The starting design was a 68-residue minibinder with two main helices joined by a loop rich in lysine and aspartate. Its target was a type II secretion system F family protein from Pseudomonas aeruginosa, of which the sequence below may be a single domain. All structures and outcomes described here come from computation, and no affinity was measured.

Target sequence: MGGFWEQLQFAFYSKQFGRKERLQFYESMSTLLENGVPLKDAVAEVHKIFAHEGQHPFHPVAIASREALMGLSNGKRLATAMALYLPAQERALIEAGEMSGNLVQAMGDAVSLVEAQARIRATIWQALLYPSALYLPAQERALIEAGEMS

Starting design: SRRERLEIQLQLYERAAEYHLKKIKKKKKKKKKGDDDDDDDDAIEEYLEFVDKNQPEMNELRQELASS

Modelled complex:
Amino acid sequence: MGGFWEQLQFAFYSKQFGRKERLQFYESMSTLLENGVPLKDAVAEVHKIFAHEGQHPFHPVAIASREALMGLSNGKRLATAMALYLPAQERALIEAGEMSGNLVQAMGDAVSLVEAQARIRATIWQALLYPSALYLPAQERALIEAGEMS
Amino acid sequence: SRRERLEIQLQLYERAAEYHLKKIKKKKKKKKKGDDDDDDDDAIEEYLEFVDKNQPEMNELRQELASS
């Protein structure tokens, strides 16, 4: 059951490793790494936490962490081991941090990037879908001028 | 959920603490074989630095989880 079914499983599970799951991974890794846990041990601990000792073996963070651990055990860099799970910009940040020896900052930069993109999306959404929010101060002003506040 | 995030964060700190304690235990076994004392001091110092850095936040997390 060679690479065809394995590639289908990869495609399915990598899609489940979304924005929320990436943030959980980066933040968890940053905490362990900045507190002196070596990279491979940190990935193993993240896997254990999100798998809940086997109760949730298919949790997306647990699956991504297991794949990362397997790649690290085979001598790959973290960014390479997780290439199918990380968007290109975030993967590039992680690769640069791994090569410079500053993964803690790289994980933090990746979190900041994801959060900044989310704020930009929300701002655009507000401007396009909720134009009435731009008129609320005027409506509130009209109520005040009508003398409804003492 | 917020509670889940706090629980995971506390677990991460506890796992980091366990890593340091295991390292200290390992070096005590090597010391019985006549190894250098400097290795033991480094592991203990790293653990004490971890505690000094993180104890306030760990206590805040425990308090928040107990009150929610």
């Amino acid at each position: 059951m060679g690479g065809f079914w394995e590639q289908l499983q990869f495609a399915f599970y990598s899609k489940q490793f979304g924005r929320k799951e990436r943030l959980q991974f980066y933040e968890s890794m940053s905490t362990l790494l900045e507190n002196g846990v070596p990279l491979k041990d940190a990935v193993a601990e993240v896997h254990k936490i999100f798998a809940h000792e086997g109760q949730h073996p298919f949790h997306p963070v647990a699956i991504a962490s297991r794949e990362a651990l397997m790649g690290l055990s085979n001598g790959k860099r973290l960014a390479t081991a997780m290439a199918l799970y990380l968007p290109a910009q975030e993967r590039a940040l992680i690769e640069a941090g791994e090569m410079s020896g500053n993964l803690v900052q790289a994980m933090g930069d990746a979190v900041s990037l994801v959060e900044a993109q989310a704020r930009i999306r929300a701002t655009i959404w507000q401007a396009l879908l909720y134009p009435s929010a731009l008129y609320l101060p005027a409506q509130e002003r009209a109520l005040i001028e009508a003398g409804e506040m003492s | 959920s917020r509670r889940e995030r706090l629980e995971i964060q506390l677990q991460l700190y506890e796992r980091a603490a366990e890593y340091h304690l295991k390292k200290i235990k390992k070096k005590k076994k090597k010391k019985k074989k006549g190894d250098d004392d400097d290795d033991d001091d480094d592991a203990i110092e790293e653990y004490l630095e971890f505690v000094d850095k993180n104890q306030p936040e760990m206590n805040e997390l425990r308090q928040e989880l107990a009150s929610s």

The binder's first helix made most of the contacts. Its L12 sat among target S28, T31, L32 and I49, while I8 rested on target F50, Q11 on target I49 and Y13 on target T31. Binder R15 lay against target E45 and I49 and formed a salt bridge with E45. Further along, binder Y19 covered V37 and P38 in a target loop, and H20 hydrogen-bonded to the backbone of target N35.

From the binder's second helix, F50 leaned on target N35, N54 hydrogen-bonded to it, and K53 formed a salt bridge with target E34.

Each design below was made from, and compared with, the best one so far, called the reference. All mutations are in the binder.

## Design 1: Y19G

Y19G, in the first helix, was predicted to diminish binding sharply. The tyrosine had covered target V37 and P38, and with glycine in its place the binder could not be positioned reliably. An aromatic ring is a good partner for valine and proline, whereas glycine offers no side chain and also tends to destabilize helices. Either loss could have contributed, and the starting design remained the reference.

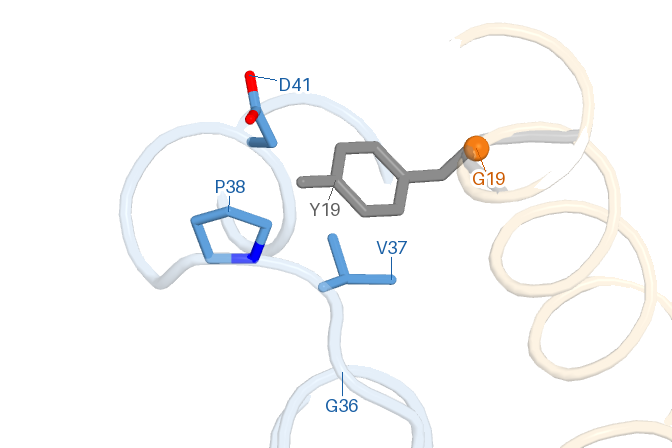
Y19G near target G36, V37, P38 and D41, with the variant laid onto the earlier design's pose, the old side chain in gray, the new residue in orange and target residues in blue. These views use one predicted model apiece and draw its polar contacts as dashes; only those that persist from model to model count as bonds in the text.

## Design 2: Y13F and N54H

Y13F and N54H together had a strongly negative predicted effect. Y13 had rested on target T31 and N54 had hydrogen-bonded to target N35, but the double mutant had no dependable placement. Phenylalanine only removes a hydroxyl, while histidine replaces a small amide with a ring whose hydrogen-bonding atoms sit differently. That made N54H the likelier cause, although this design could not separate the two. Neither was kept.

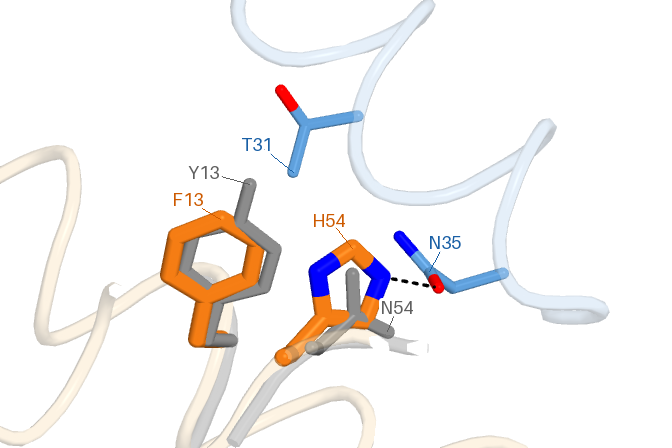
Y13F and N54H, shown with target T31 and N35.

## Design 3: S68L

With S68L, predicted binding was essentially unchanged. This residue formed the binder's C-terminal tip, and neither serine nor leucine made lasting contact with the target. The added hydrophobic group apparently had nothing to pack against, and serine was retained.

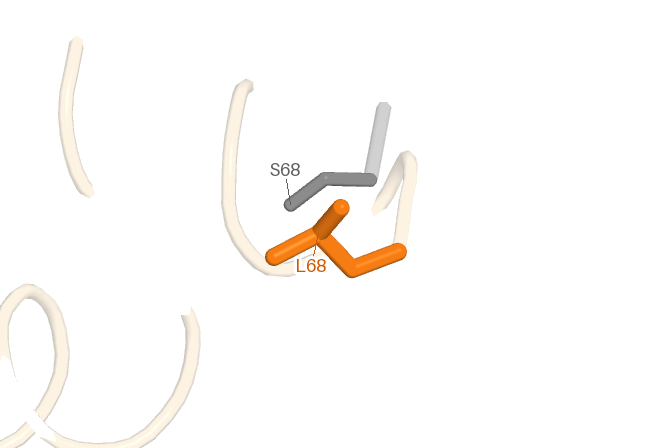
S68L, with no target residue close enough to be drawn.

## Design 4: Q11N

The predicted effect of Q11N, in the first helix, was negative. Both glutamine and asparagine lay against target I49, so the contact itself survived. Asparagine is one methylene shorter and less favorable in a helix, and it may have offered the isoleucine a poorer nonpolar surface. The reference kept Q11.

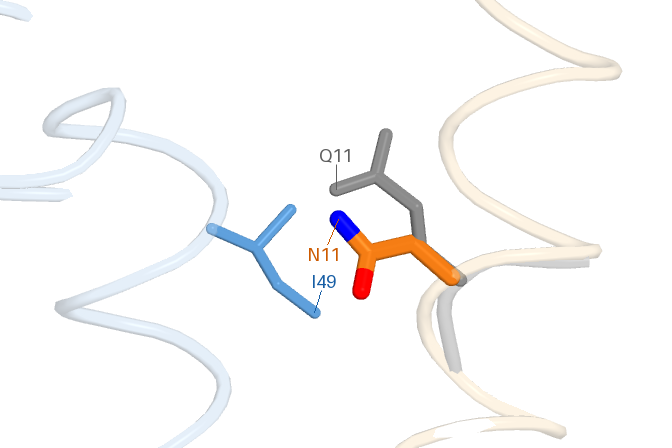
Q11N beside target I49.

## Design 5: L12I

L12I was predicted to diminish binding. Isoleucine met the same target residues as leucine had, namely S28, T31, L32 and I49, so the contacts alone did not explain the decline. The two side chains are equal in size but branch at different carbons, and this largely nonpolar patch may have been sensitive to the exact shape. Leucine stayed.

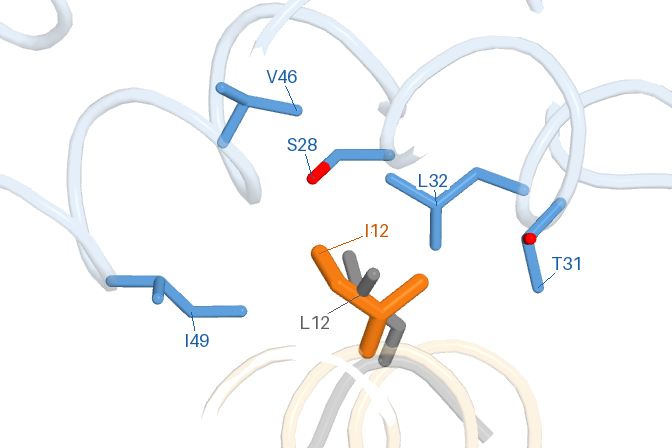
L12I among target S28, T31, L32, V46 and I49.

## Design 6: A17R

For A17R, the predicted effect was positive. Neither alanine nor arginine at this first-helix position engaged the target consistently, so no new contact accounted for the gain. Arginine suits helices and could have interacted with acidic residues on the binder's own second helix, though that is conjecture. This design became the reference.

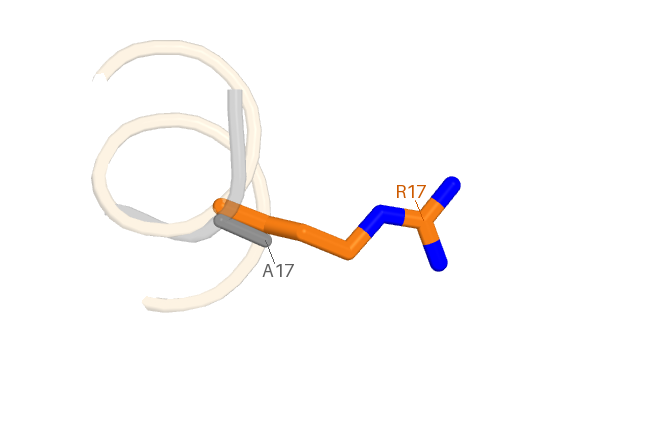
A17R, with no target residue near enough to appear.

## Design 7: N54V

N54V, in the second helix, was predicted to diminish binding. Asparagine had hydrogen-bonded to target N35, whereas valine only grazed it. Valine is of similar size, but its side chain can neither donate nor accept a hydrogen bond, so the lost pairing of amides was the probable cause. The mutation was dropped.

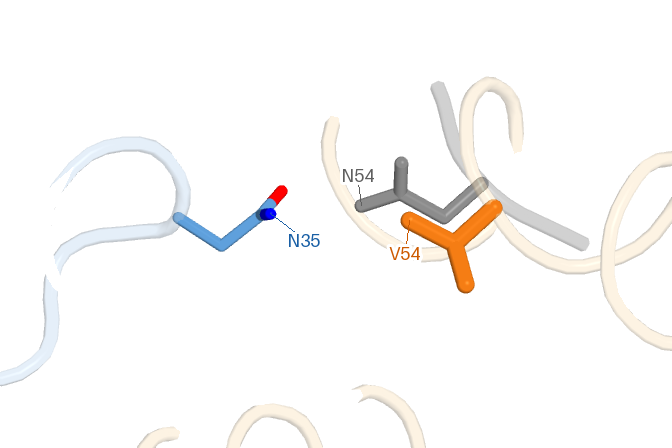
N54V next to target N35.

## Design 8: L12F and H20R

Combining L12F with H20R gave a large negative effect on predicted binding. In the reference, L12 had nestled among target S28, T31, L32 and I49, and H20 had hydrogen-bonded to the backbone of target N35. The variant did not settle into a credible binding mode. Phenylalanine may have crowded the leucine's site, or the longer arginine may have missed the backbone bond. The two effects could not be told apart, and both mutations were discarded.

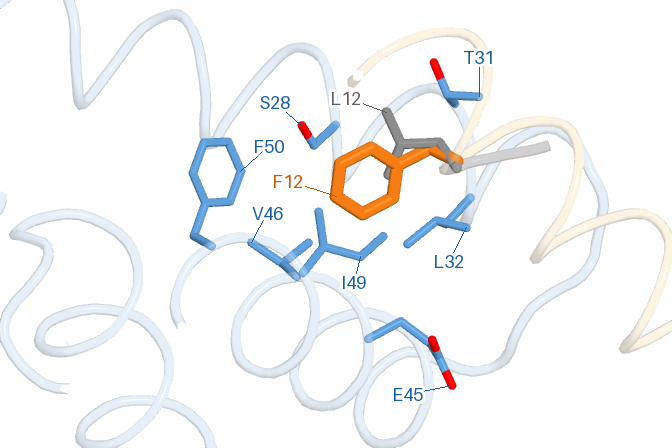
L12F among target S28, T31, L32, E45, V46, I49 and F50.

## Design 9: L12V and Y13F

The predicted effect of L12V with Y13F was about neutral. Valine retained the leucine's contacts with target S28, T31, L32 and I49, and phenylalanine lay on target T31 as tyrosine had. Elsewhere, binder E4 gained a salt bridge with target K20.

A cost from the smaller valine could have been offset by the phenylalanine or the new salt bridge, so neither mutation was shown to be neutral by itself. Still, Y13F was tolerated here, which strengthened the suspicion that N54H had been the problem in design 2. The reference did not change.

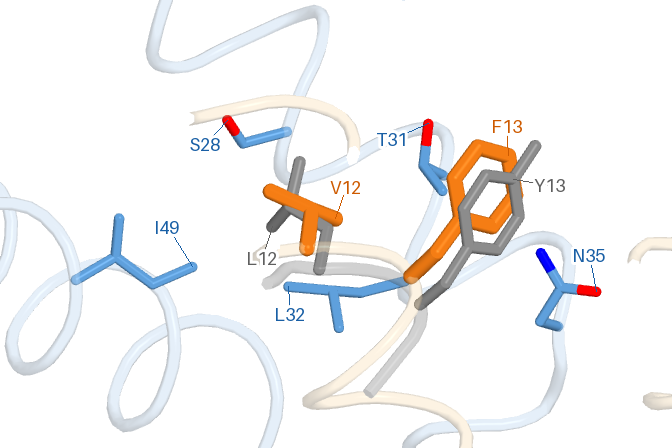
L12V and Y13F, shown with target S28, T31, L32, N35 and I49.

## Design 10: Y13L

Y13L was predicted to boost binding. Tyrosine had packed against target T31, while leucine only brushed T31 and N35, so the gain came with lighter contact. An aromatic ring was evidently dispensable here, and the smaller, helix-favoring leucine may have let neighboring residues seat more comfortably. Y13L joined A17R in the reference.

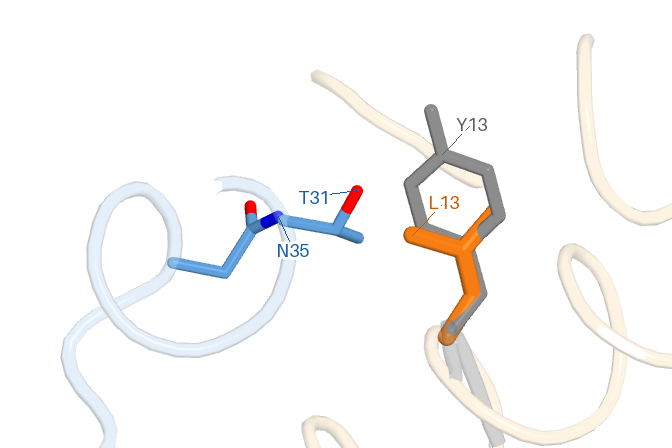
Y13L near target T31 and N35.

## Design 11: Q9A and K53R

Q9A and K53R, made together, had a negative predicted effect. Q9, in the first helix, had made glancing contact with target T31, which alanine lost. K53, in the second, had formed a salt bridge with target E34, while arginine merely skimmed E34 and N35. Keeping the positive charge therefore did not preserve the ion pair, perhaps because arginine differs in reach and shape. Either mutation could have caused the decline, and neither was carried forward.

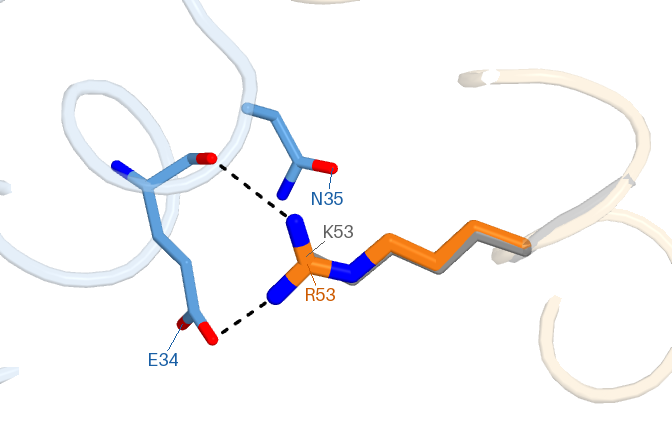
K53R near target E34 and N35.

## Design 12: N54W

N54W was predicted to diminish binding severely. Asparagine had hydrogen-bonded to target N35, but tryptophan left the binder without a well-defined position on the target. The bulky indole probably could not fit where the small amide had sat, much less reproduce its bond. N54 was retained.

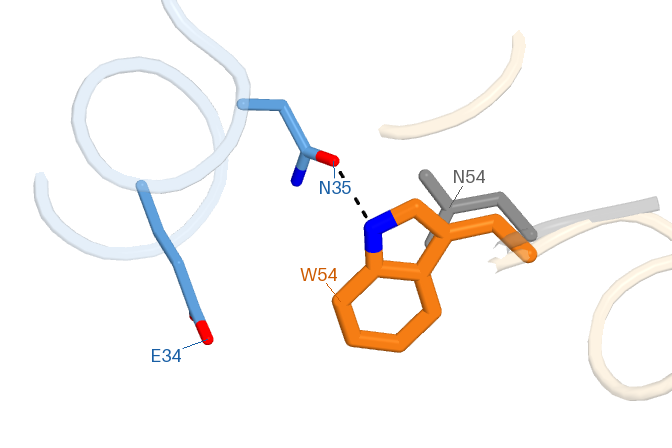
N54W, shown with target E34 and N35.

## Design 13: E64L

E64L made little difference to predicted binding. The position lay near the end of the second helix, and neither glutamate nor leucine had a persistent target partner. Exchanging a charge for a hydrophobic group seemed to matter little there, and the reference stood.

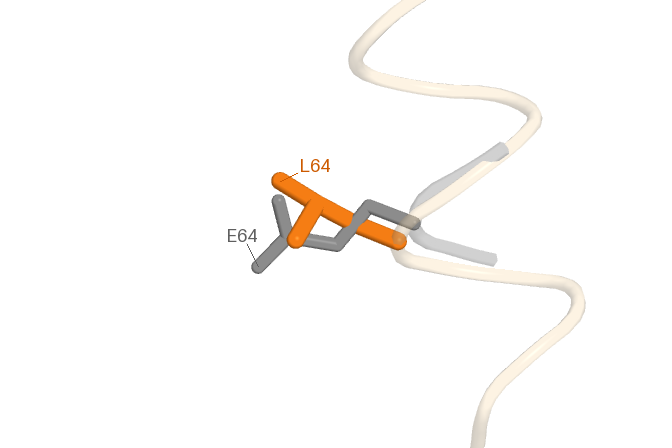
E64L, with no target residue within drawing range.

## Design 14: N54Y

For N54Y, the predicted effect was strongly negative. Where asparagine had supplied a hydrogen bond to target N35, tyrosine yielded no trustworthy arrangement of the complex. Its hydroxyl can form hydrogen bonds, but sits at the far end of a large ring. Taken with the valine, tryptophan and paired histidine results, this suggested that the position needed both small size and a well-placed polar group. Asparagine stayed.

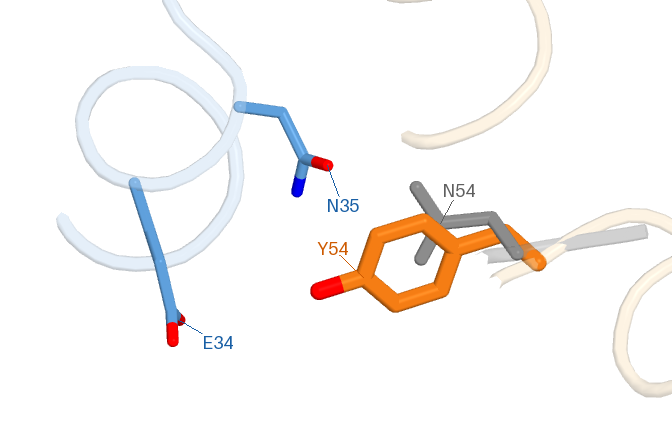
N54Y, shown with target E34 and N35.

## Design 15: D37G

Predicted binding held roughly level with D37G. This residue belonged to the run of aspartates in the binder's connecting loop and had no regular contact with the target before or after. One less charge and some added flexibility apparently did not reach the interface. The mutation was not adopted.

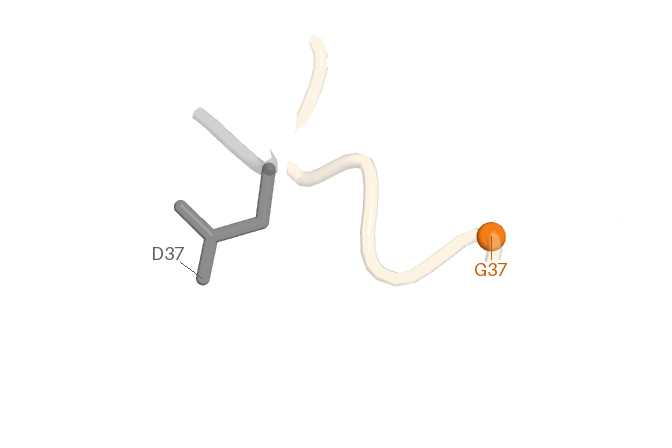
D37G, with the old binder laid onto the new pose and no target residue close enough to be drawn.

## Design 16: E46M

E46M, in the second helix, was predicted to boost binding. Neither glutamate nor methionine made sustained contact with the target, but the interface shifted around them. Binder A16 and H20 now packed against target N35, and binder F50 against target E34, while the salt bridge from binder K53 to E34 disappeared.

Methionine may have altered how the binder's helices sat together, bringing them more snugly around N35. The result also suggested that the K53 salt bridge was not essential. E46M was added to the reference.

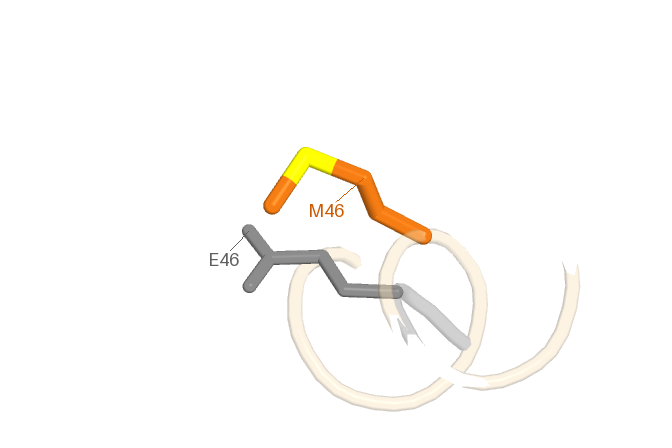
E46M, with no target residue close enough to show.

## Design 17: K23M and L48Q

K23M and L48Q jointly had a positive predicted effect. The former removed a charge from the first helix, and the latter made a position on the second helix polar. Neither site touched the target steadily, before or after, so the contacts left the gain unexplained and it could not be assigned to either mutation. Both were kept.

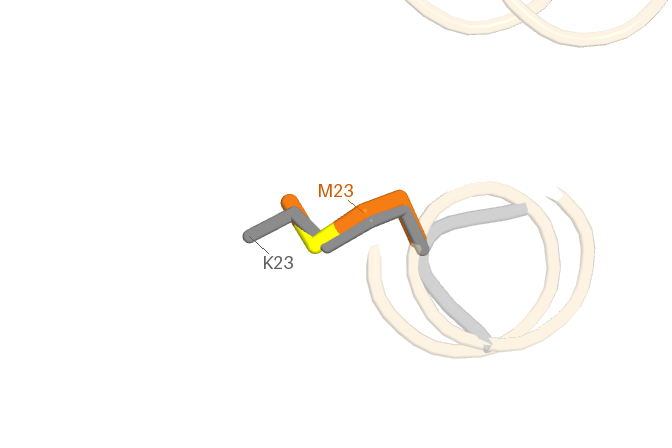
K23M, with no target residue nearby to draw.

## The resulting design

Design 17 was the best overall, carrying Y13L, A17R, K23M, E46M and L48Q. Its predicted binding was far better than that of the starting design, and its interface was modelled with confidence.

Final design: SRRERLEIQLQLLERAREYHLKMIKKKKKKKKKGDDDDDDDDAIEMYQEFVDKNQPEMNELRQELASS

Most of the original contacts persisted, along with the extra packing around target E34 and N35. Binder R15 now formed salt bridges with both target E45 and E53, although it also lay near the like charge of target K48. None of the retained mutations made substantial direct contact with the target.

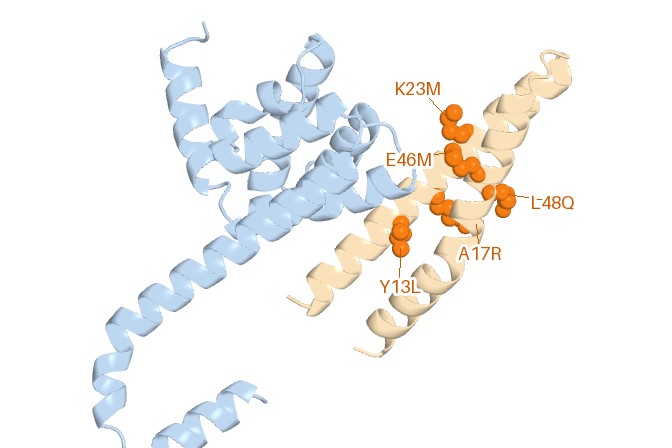
The whole final complex, with the target in pale blue, the binder in pale orange and side chains that differ from the start as orange spheres.

## What the predictions favor

The predictions favored a helix that covered the target's largely nonpolar patch and neighboring loop. Leucine at binder position 12 suited target S28, T31, L32 and I49, glutamine at 11 did better than asparagine against I49, and tyrosine at 19 did far better than glycine over V37 and P38. Binder I8 on target F50 and R15 among the target's glutamates persisted, but were never varied.

Target N35 was best served by asparagine at binder position 54, with A16, H20 and F50 packed around it and H20 bonded to its backbone. Position 13 did better with leucine than with tyrosine.

The changes to avoid were rings or a nonpolar side chain at 54, glycine at 19, asparagine at 11, isoleucine at 12, and the pairs L12F with H20R and Q9A with K53R. The mutations tried in the loop and near the C-terminus did little. Predicted gains came from keeping the central contacts intact while adjusting helical positions beside or behind the interface.